Side-chain edits in a minibinder against acylphosphatase

Target, acylphosphatase: MVCHYLVKGRVQGVGFRWFVHREASAIGLHGWVRNTDDGEVEVVAAGEAEDLAELKEALRKGSRGSRVDAVVEHELVESEGEGLGPFQIEGAW

Starting binder, 64 residues: QEMTMAEFERMFAAFLREQSELFERLRQQGEGAEKERREVAEEFLPNLEHMARMREEIAAREAQ

The site centred on a target helix carrying R17, W18, H21 and R22. Around it lay a loop from Q12 to G15, another from S63 to G65, the strand residue R10, and a tail bearing I89 and W93. The binder met this surface with two helices. All structures and changes in binding described here were computed, and none was measured.

The first mutant combined R17A, E39S and M54E. The binder's R17 had grazed target W93, while E39 had rested on target R64 and M54 on target H21. The model said these edits greatly weakened the interface. It found no reliable binding arrangement, so the loss could not be traced to one edit.

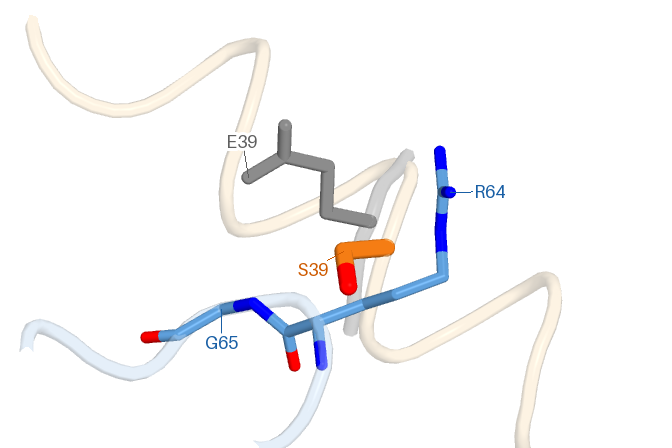
E39S is overlaid on the earlier pose beside target R64 and G65, with the old side chain gray, the new one orange and target residues blue. Each close-up shows one of several predicted models, with close polar atoms joined by dashes; the text goes by what most predictions agree on, which may be fewer bonds.

E18L changed a first-helix glutamate that touched target G13, formed a salt bridge with target R17 and hydrogen-bonded to target W18. The edit was expected to lower affinity sharply. No dependable pose emerged. Leucine can make neither polar interaction, which suggested that the acidic group helped anchor the binder.

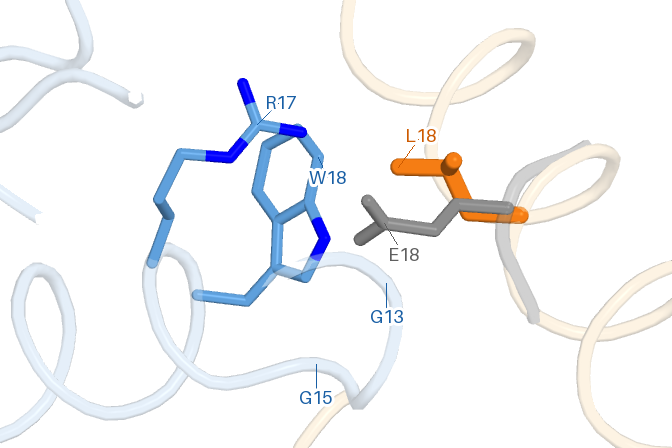
E18L is overlaid on the earlier pose among target G13, G15, R17 and W18.

Q1M, F15I and E39K replaced residues that had, respectively, brushed target G85, packed against target W18 and leaned on target R64. Against the starting design, this mutant lost heavily on predicted affinity and could not be placed with confidence. Isoleucine may have fitted the tryptophan less well than an aromatic ring did, and lysine may have repelled the arginine.

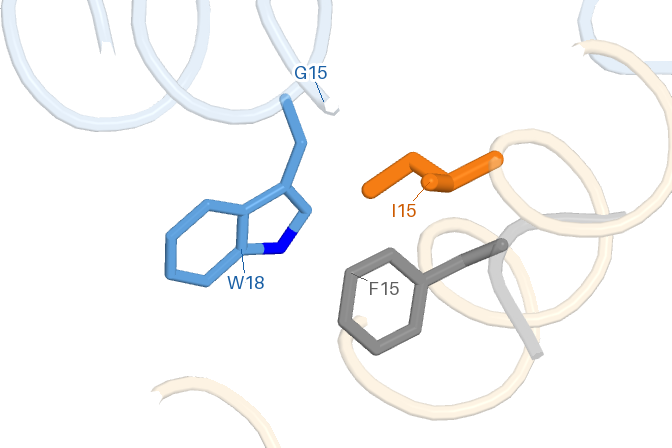
F15I is shown with target G15 and W18.

The next mutant carried A14M, E39D and H50F. Binder A14 had touched target W93, E39 had touched target R64, and H50 had lain against target H21 and R22, hydrogen-bonding to the former. The model said the edits strengthened the interface, and this became the best design so far. M14 reached target W18 and A92, D39 met target R64 and G65, and F50 covered target H21, R22, S25 and A26. Broader nonpolar packing plausibly outweighed the lost hydrogen bond, though no edit was tested alone.

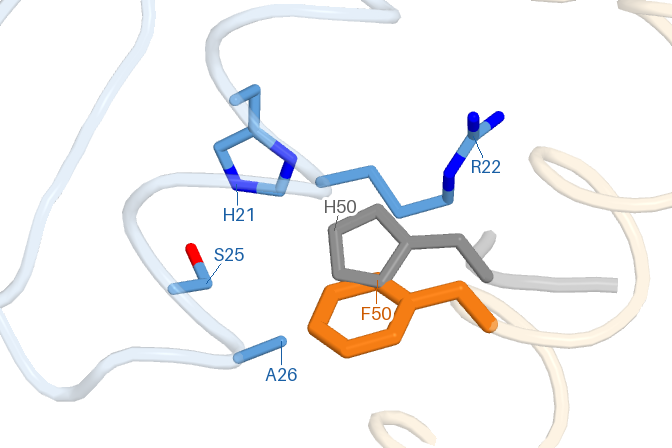
H50F is shown with target H21, R22, S25 and A26.

On that design, L22N, D39A and E42N altered the binder's contacts with two loops. L22 had packed against target V14, D39 against target R64 and G65, and E42 had formed a salt bridge with that arginine. The edits were expected to reduce affinity severely, and the binder had no convincing pose. Removing a hydrophobic contact along with two acids near an arginine may have loosened its hold on both loops.

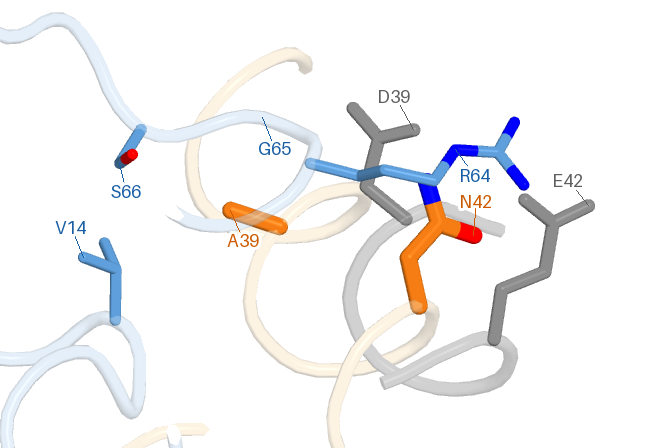
D39A and E42N are shown with target V14, R64, G65 and S66.

G32A added a methyl group at a second-helix position with no consistent target contact. Against the best design so far, it lost on predicted affinity. Binder E42 stopped packing against target R64, and F50 and M54 came away from target H21. The effect appeared indirect, and local contacts did not explain it.

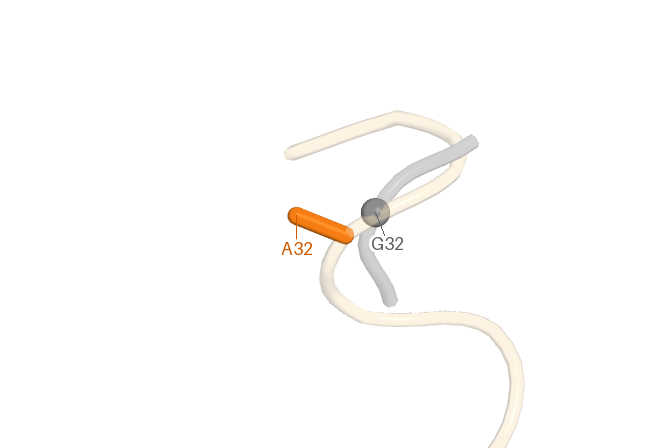
G32A is shown with the old binder overlaid on the new pose and no target residue near enough to draw.

M11I, F15I and N47E changed three residues that lay against target W18. M11 also touched target H21 and A92, and N47 hydrogen-bonded to target R22. The model said the interface became much weaker, and it offered no trustworthy pose. Two branched side chains and a new charge may have disturbed the packing around the tryptophan.

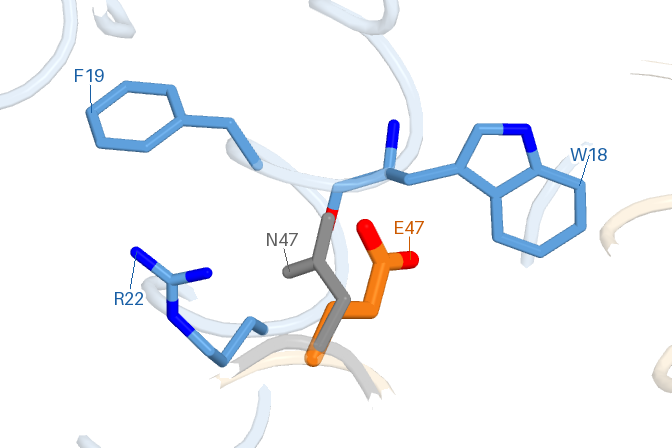
N47E is overlaid on the earlier pose beside target W18, F19 and R22.

Q19M, P46L and M54L came next. Binder Q19 had skimmed target W18, P46 had rested on target R22, and M54 on target H21. The edits were expected to raise affinity, and all three were carried forward. L46 kept the arginine contact, M19 only brushed target G15 and W18, and L54 had no steady partner. These contacts did not explain the gain, although replacing a proline may have steadied the second helix.

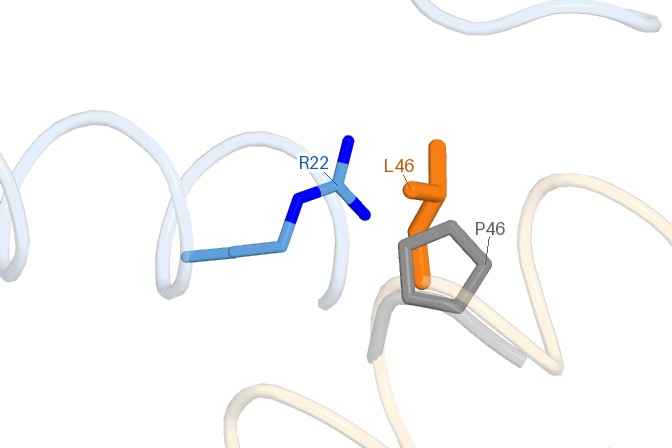
P46L is shown with target R22.

Another mutant combined M3I, E42D and E43Q. Binder M3 had touched target W93, and E42 had paired with target R64. E43 had formed a salt bridge with target R22, packed against target S63 and R64, and hydrogen-bonded to the latter's backbone. This mutant fell far behind the best design so far on predicted affinity, with no reliable pose. Neutralising one acid and shortening its neighbour may have weakened attraction to the two arginines.

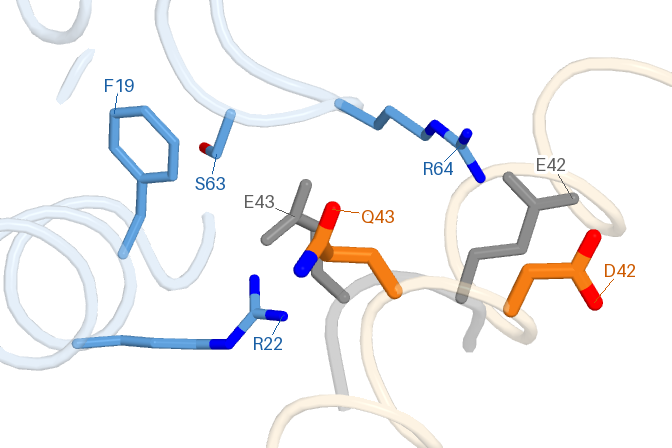
E43Q and E42D are shown with target F19, R22, S63 and R64.

M19H, D39T and E42D replaced the methionine grazing target G15 and W18 and two acids lying against target R64. The model said they weakened the interface greatly. H19 packed against target W18, T39 kept target R64 but lost G65, and D42 retained its salt bridge without the packing. Binder E36 also lost its salt bridge to target R10. Poorer contact along this stretch of the second helix was a possible cause.

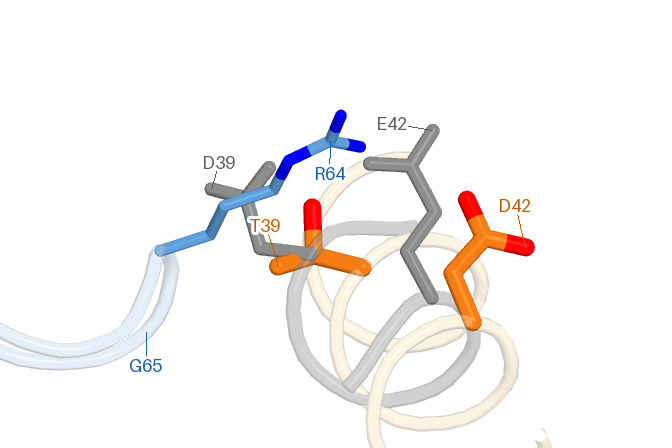
D39T and E42D are shown with target R64 and G65.

M11V, L46P and F50M changed three nonpolar contacts. M11 had touched target W18, H21, A92 and W93, L46 target R22, and F50 target H21, R22 and S25. The edits were expected to leave affinity about the same and were not kept. In a shifted pose, V11 met target W18 and I89, M50 met target R22, and P46 had no steady contact. Binder M14 gained target R17 and I89, so repacking may have offset the losses, including any cost of restoring proline.

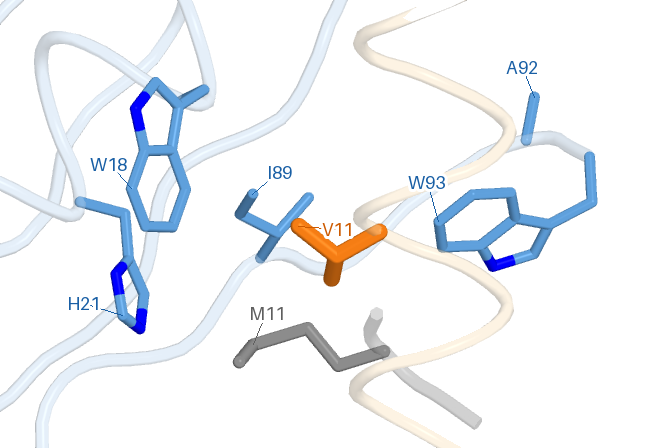
M11V is shown with target W18, H21, I89, A92 and W93.

F15H, R25P and L46E followed. Binder F15 had packed against target W18, R25 had hydrogen-bonded to the backbone of target G13, and L46 had touched target R22. Against the best design so far, the mutant lost by a wide margin on predicted affinity. Its placement was uncertain. Proline within the first helix and a more polar ring beside the tryptophan were both plausible liabilities.

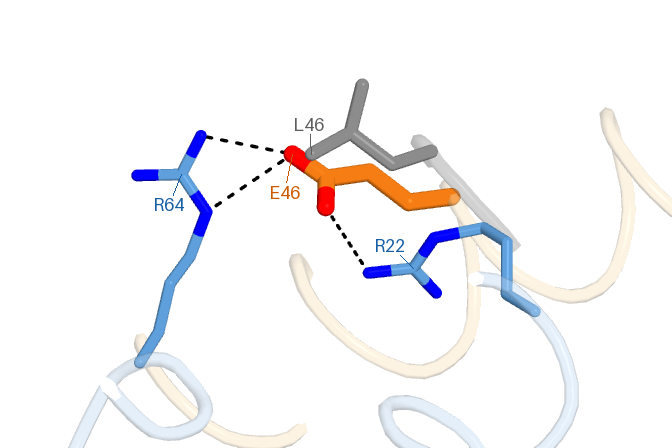
L46E is shown with target R22 and R64.

E18D shortened the binder acid that paired with target R17 and hydrogen-bonded to target W18. The model said this strengthened the interface, and the mutant became the best design so far. The pose shifted. D18 kept the salt bridge and gave up the tryptophan contact, instead nestling against target G13 and G15 and hydrogen-bonding to the G15 backbone. Binder M11 gained target I89, and M14 gained target R17. The shorter acid probably fitted the glycine-rich loop better, since glycine leaves backbone amides accessible to a nearby carboxylate.

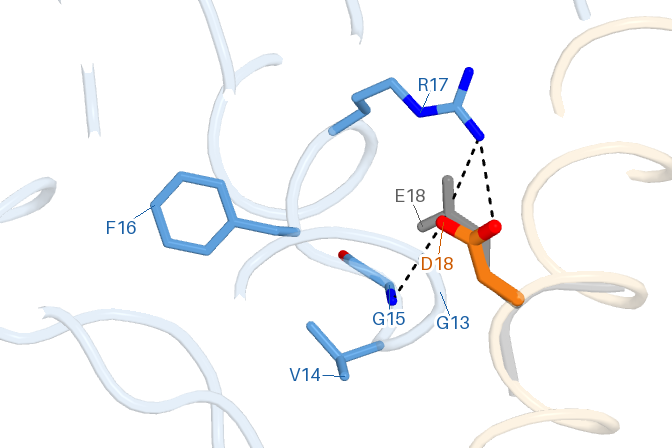
E18D is shown with target G13, V14, G15, F16 and R17, with the old binder overlaid on the new pose.

D39Y, N47W and L54M were made on that background. D39 had formed a salt bridge with target R64, N47 had hydrogen-bonded to target W18 and R22, and L54 had scarcely reached target W18. The edits were expected to lower affinity steeply, and no credible pose was found. Bulky rings replacing two small polar side chains may have crowded the interface while removing their bonds.

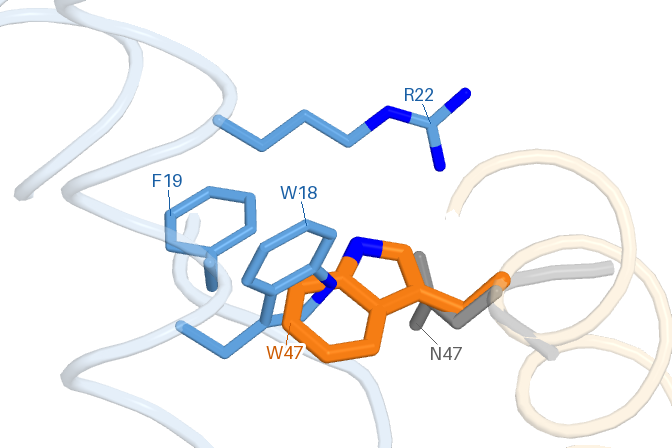
N47W is overlaid on the earlier pose beside target W18, F19 and R22.

The next mutant carried M14A, D39E and F50Y. M14 had spanned target R17, W18, I89 and W93, D39 had paired with target R64, and F50 had lain on target W18 and R22. The mutant lost to the best design so far on predicted affinity. A14 touched only target W93, and E39 met the arginine without a salt bridge. Y50 gained a hydrogen bond to target H21, but in the shifted pose D18 lost its bond to target G15. Together the losses seemed to outweigh the new contacts.

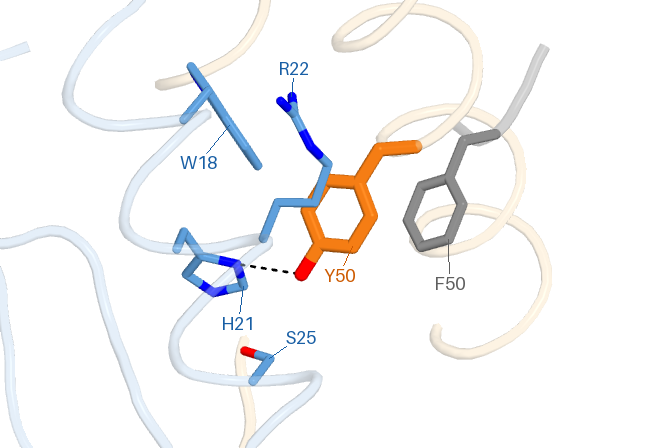
F50Y is shown with target W18, H21, R22 and S25.

D18Y replaced the aspartate that engaged target G13, G15 and R17. The model said the interface weakened drastically. Tyrosine still hydrogen-bonded to the backbone of target G15 and packed against target W18, but the salt bridge disappeared and the pose moved. Together with E18L, this suggested that the position needed a negative charge, for which a backbone bond and extra bulk were no substitute.

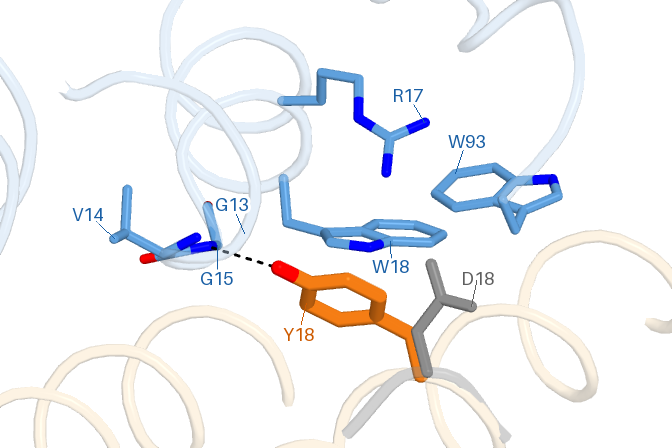
D18Y is shown with target G13, V14, G15, R17, W18 and W93, with the old binder overlaid on the new pose.

R25H, D39W and F50D changed an arginine near the like-charged target R10, the acid paired with target R64, and the ring on target W18 and R22. The edits were expected to cut affinity sharply, and the pose was unresolved. Any relief of repulsion was probably outweighed by giving up the salt bridge and the aromatic packing.

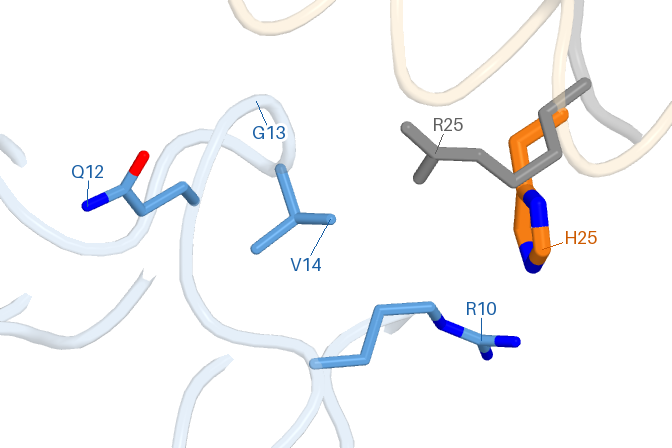
R25H is overlaid on the earlier pose near target R10, Q12, G13 and V14.

M14A and D39E were also combined with N47L. M14 had bridged the target's helix and tail, D39 had paired with target R64, and N47 had hydrogen-bonded to target W18 and R22. Against the best design so far, this mutant lost heavily on predicted affinity. A14 again touched only target W93, E39 lacked the salt bridge, and D18 lost target G15. L47 packed against both of asparagine's partners without hydrogen bonds. The drop exceeded that of the related F50Y mutant, hinting that those bonds mattered, though the two mutants also differed at position 50.

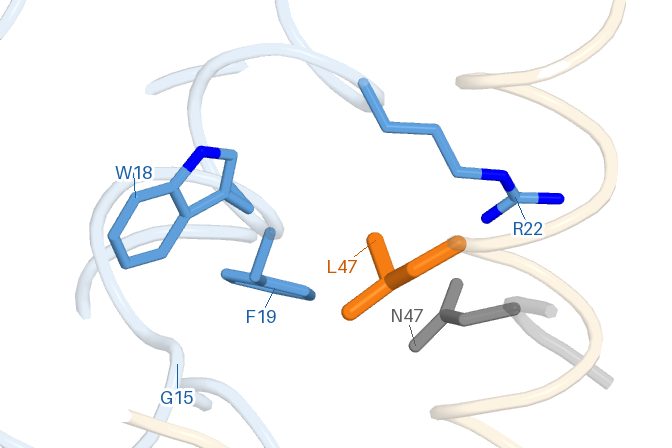
N47L is shown with target G15, W18, F19 and R22.

The best design overall was the one produced by E18D. It carried A14M, E18D, Q19M, E39D, P46L, H50F and M54L, had a confidently modelled interface, and was predicted to bind far better than the start.

Its sequence: QEMTMAEFERMFAMFLRDMSELFERLRQQGEGAEKERRDVAEEFLLNLEFMARLREEIAAREAQ

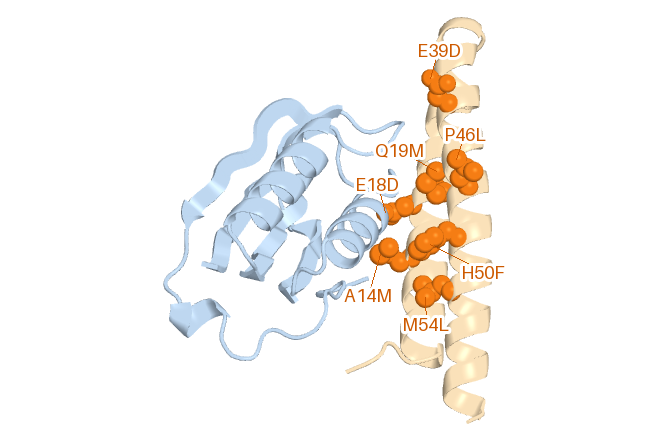
The whole final complex is shown with the target pale blue, the binder pale orange and side chains that differ from the start as orange spheres.

The predictions most clearly favored a short acid at binder position 18, able to reach both target R17 and the backbone of target G15. Aspartate beat glutamate there, while leucine and tyrosine fared far worse. Evidence for the other interface positions came from combined edits and modelled contacts, and was less certain.

Around target W18, the predictions favored nonpolar side chains at binder positions 11, 14, 15, 50 and 51, with M14 extending to the target's tail and the small, polar N47 bonding to target W18 and R22. Positions 11 and 50 tolerated other nonpolar residues in one combination. Toward the target's loops, they favored binder L22 against target V14 and acids along the second helix, with D39 and E43 at target R64 and E36 at target R10. They argued against stripping those acids, replacing F15 or N47, putting proline into the first helix, or assuming that a residue without target contacts, such as binder G32, was free to change.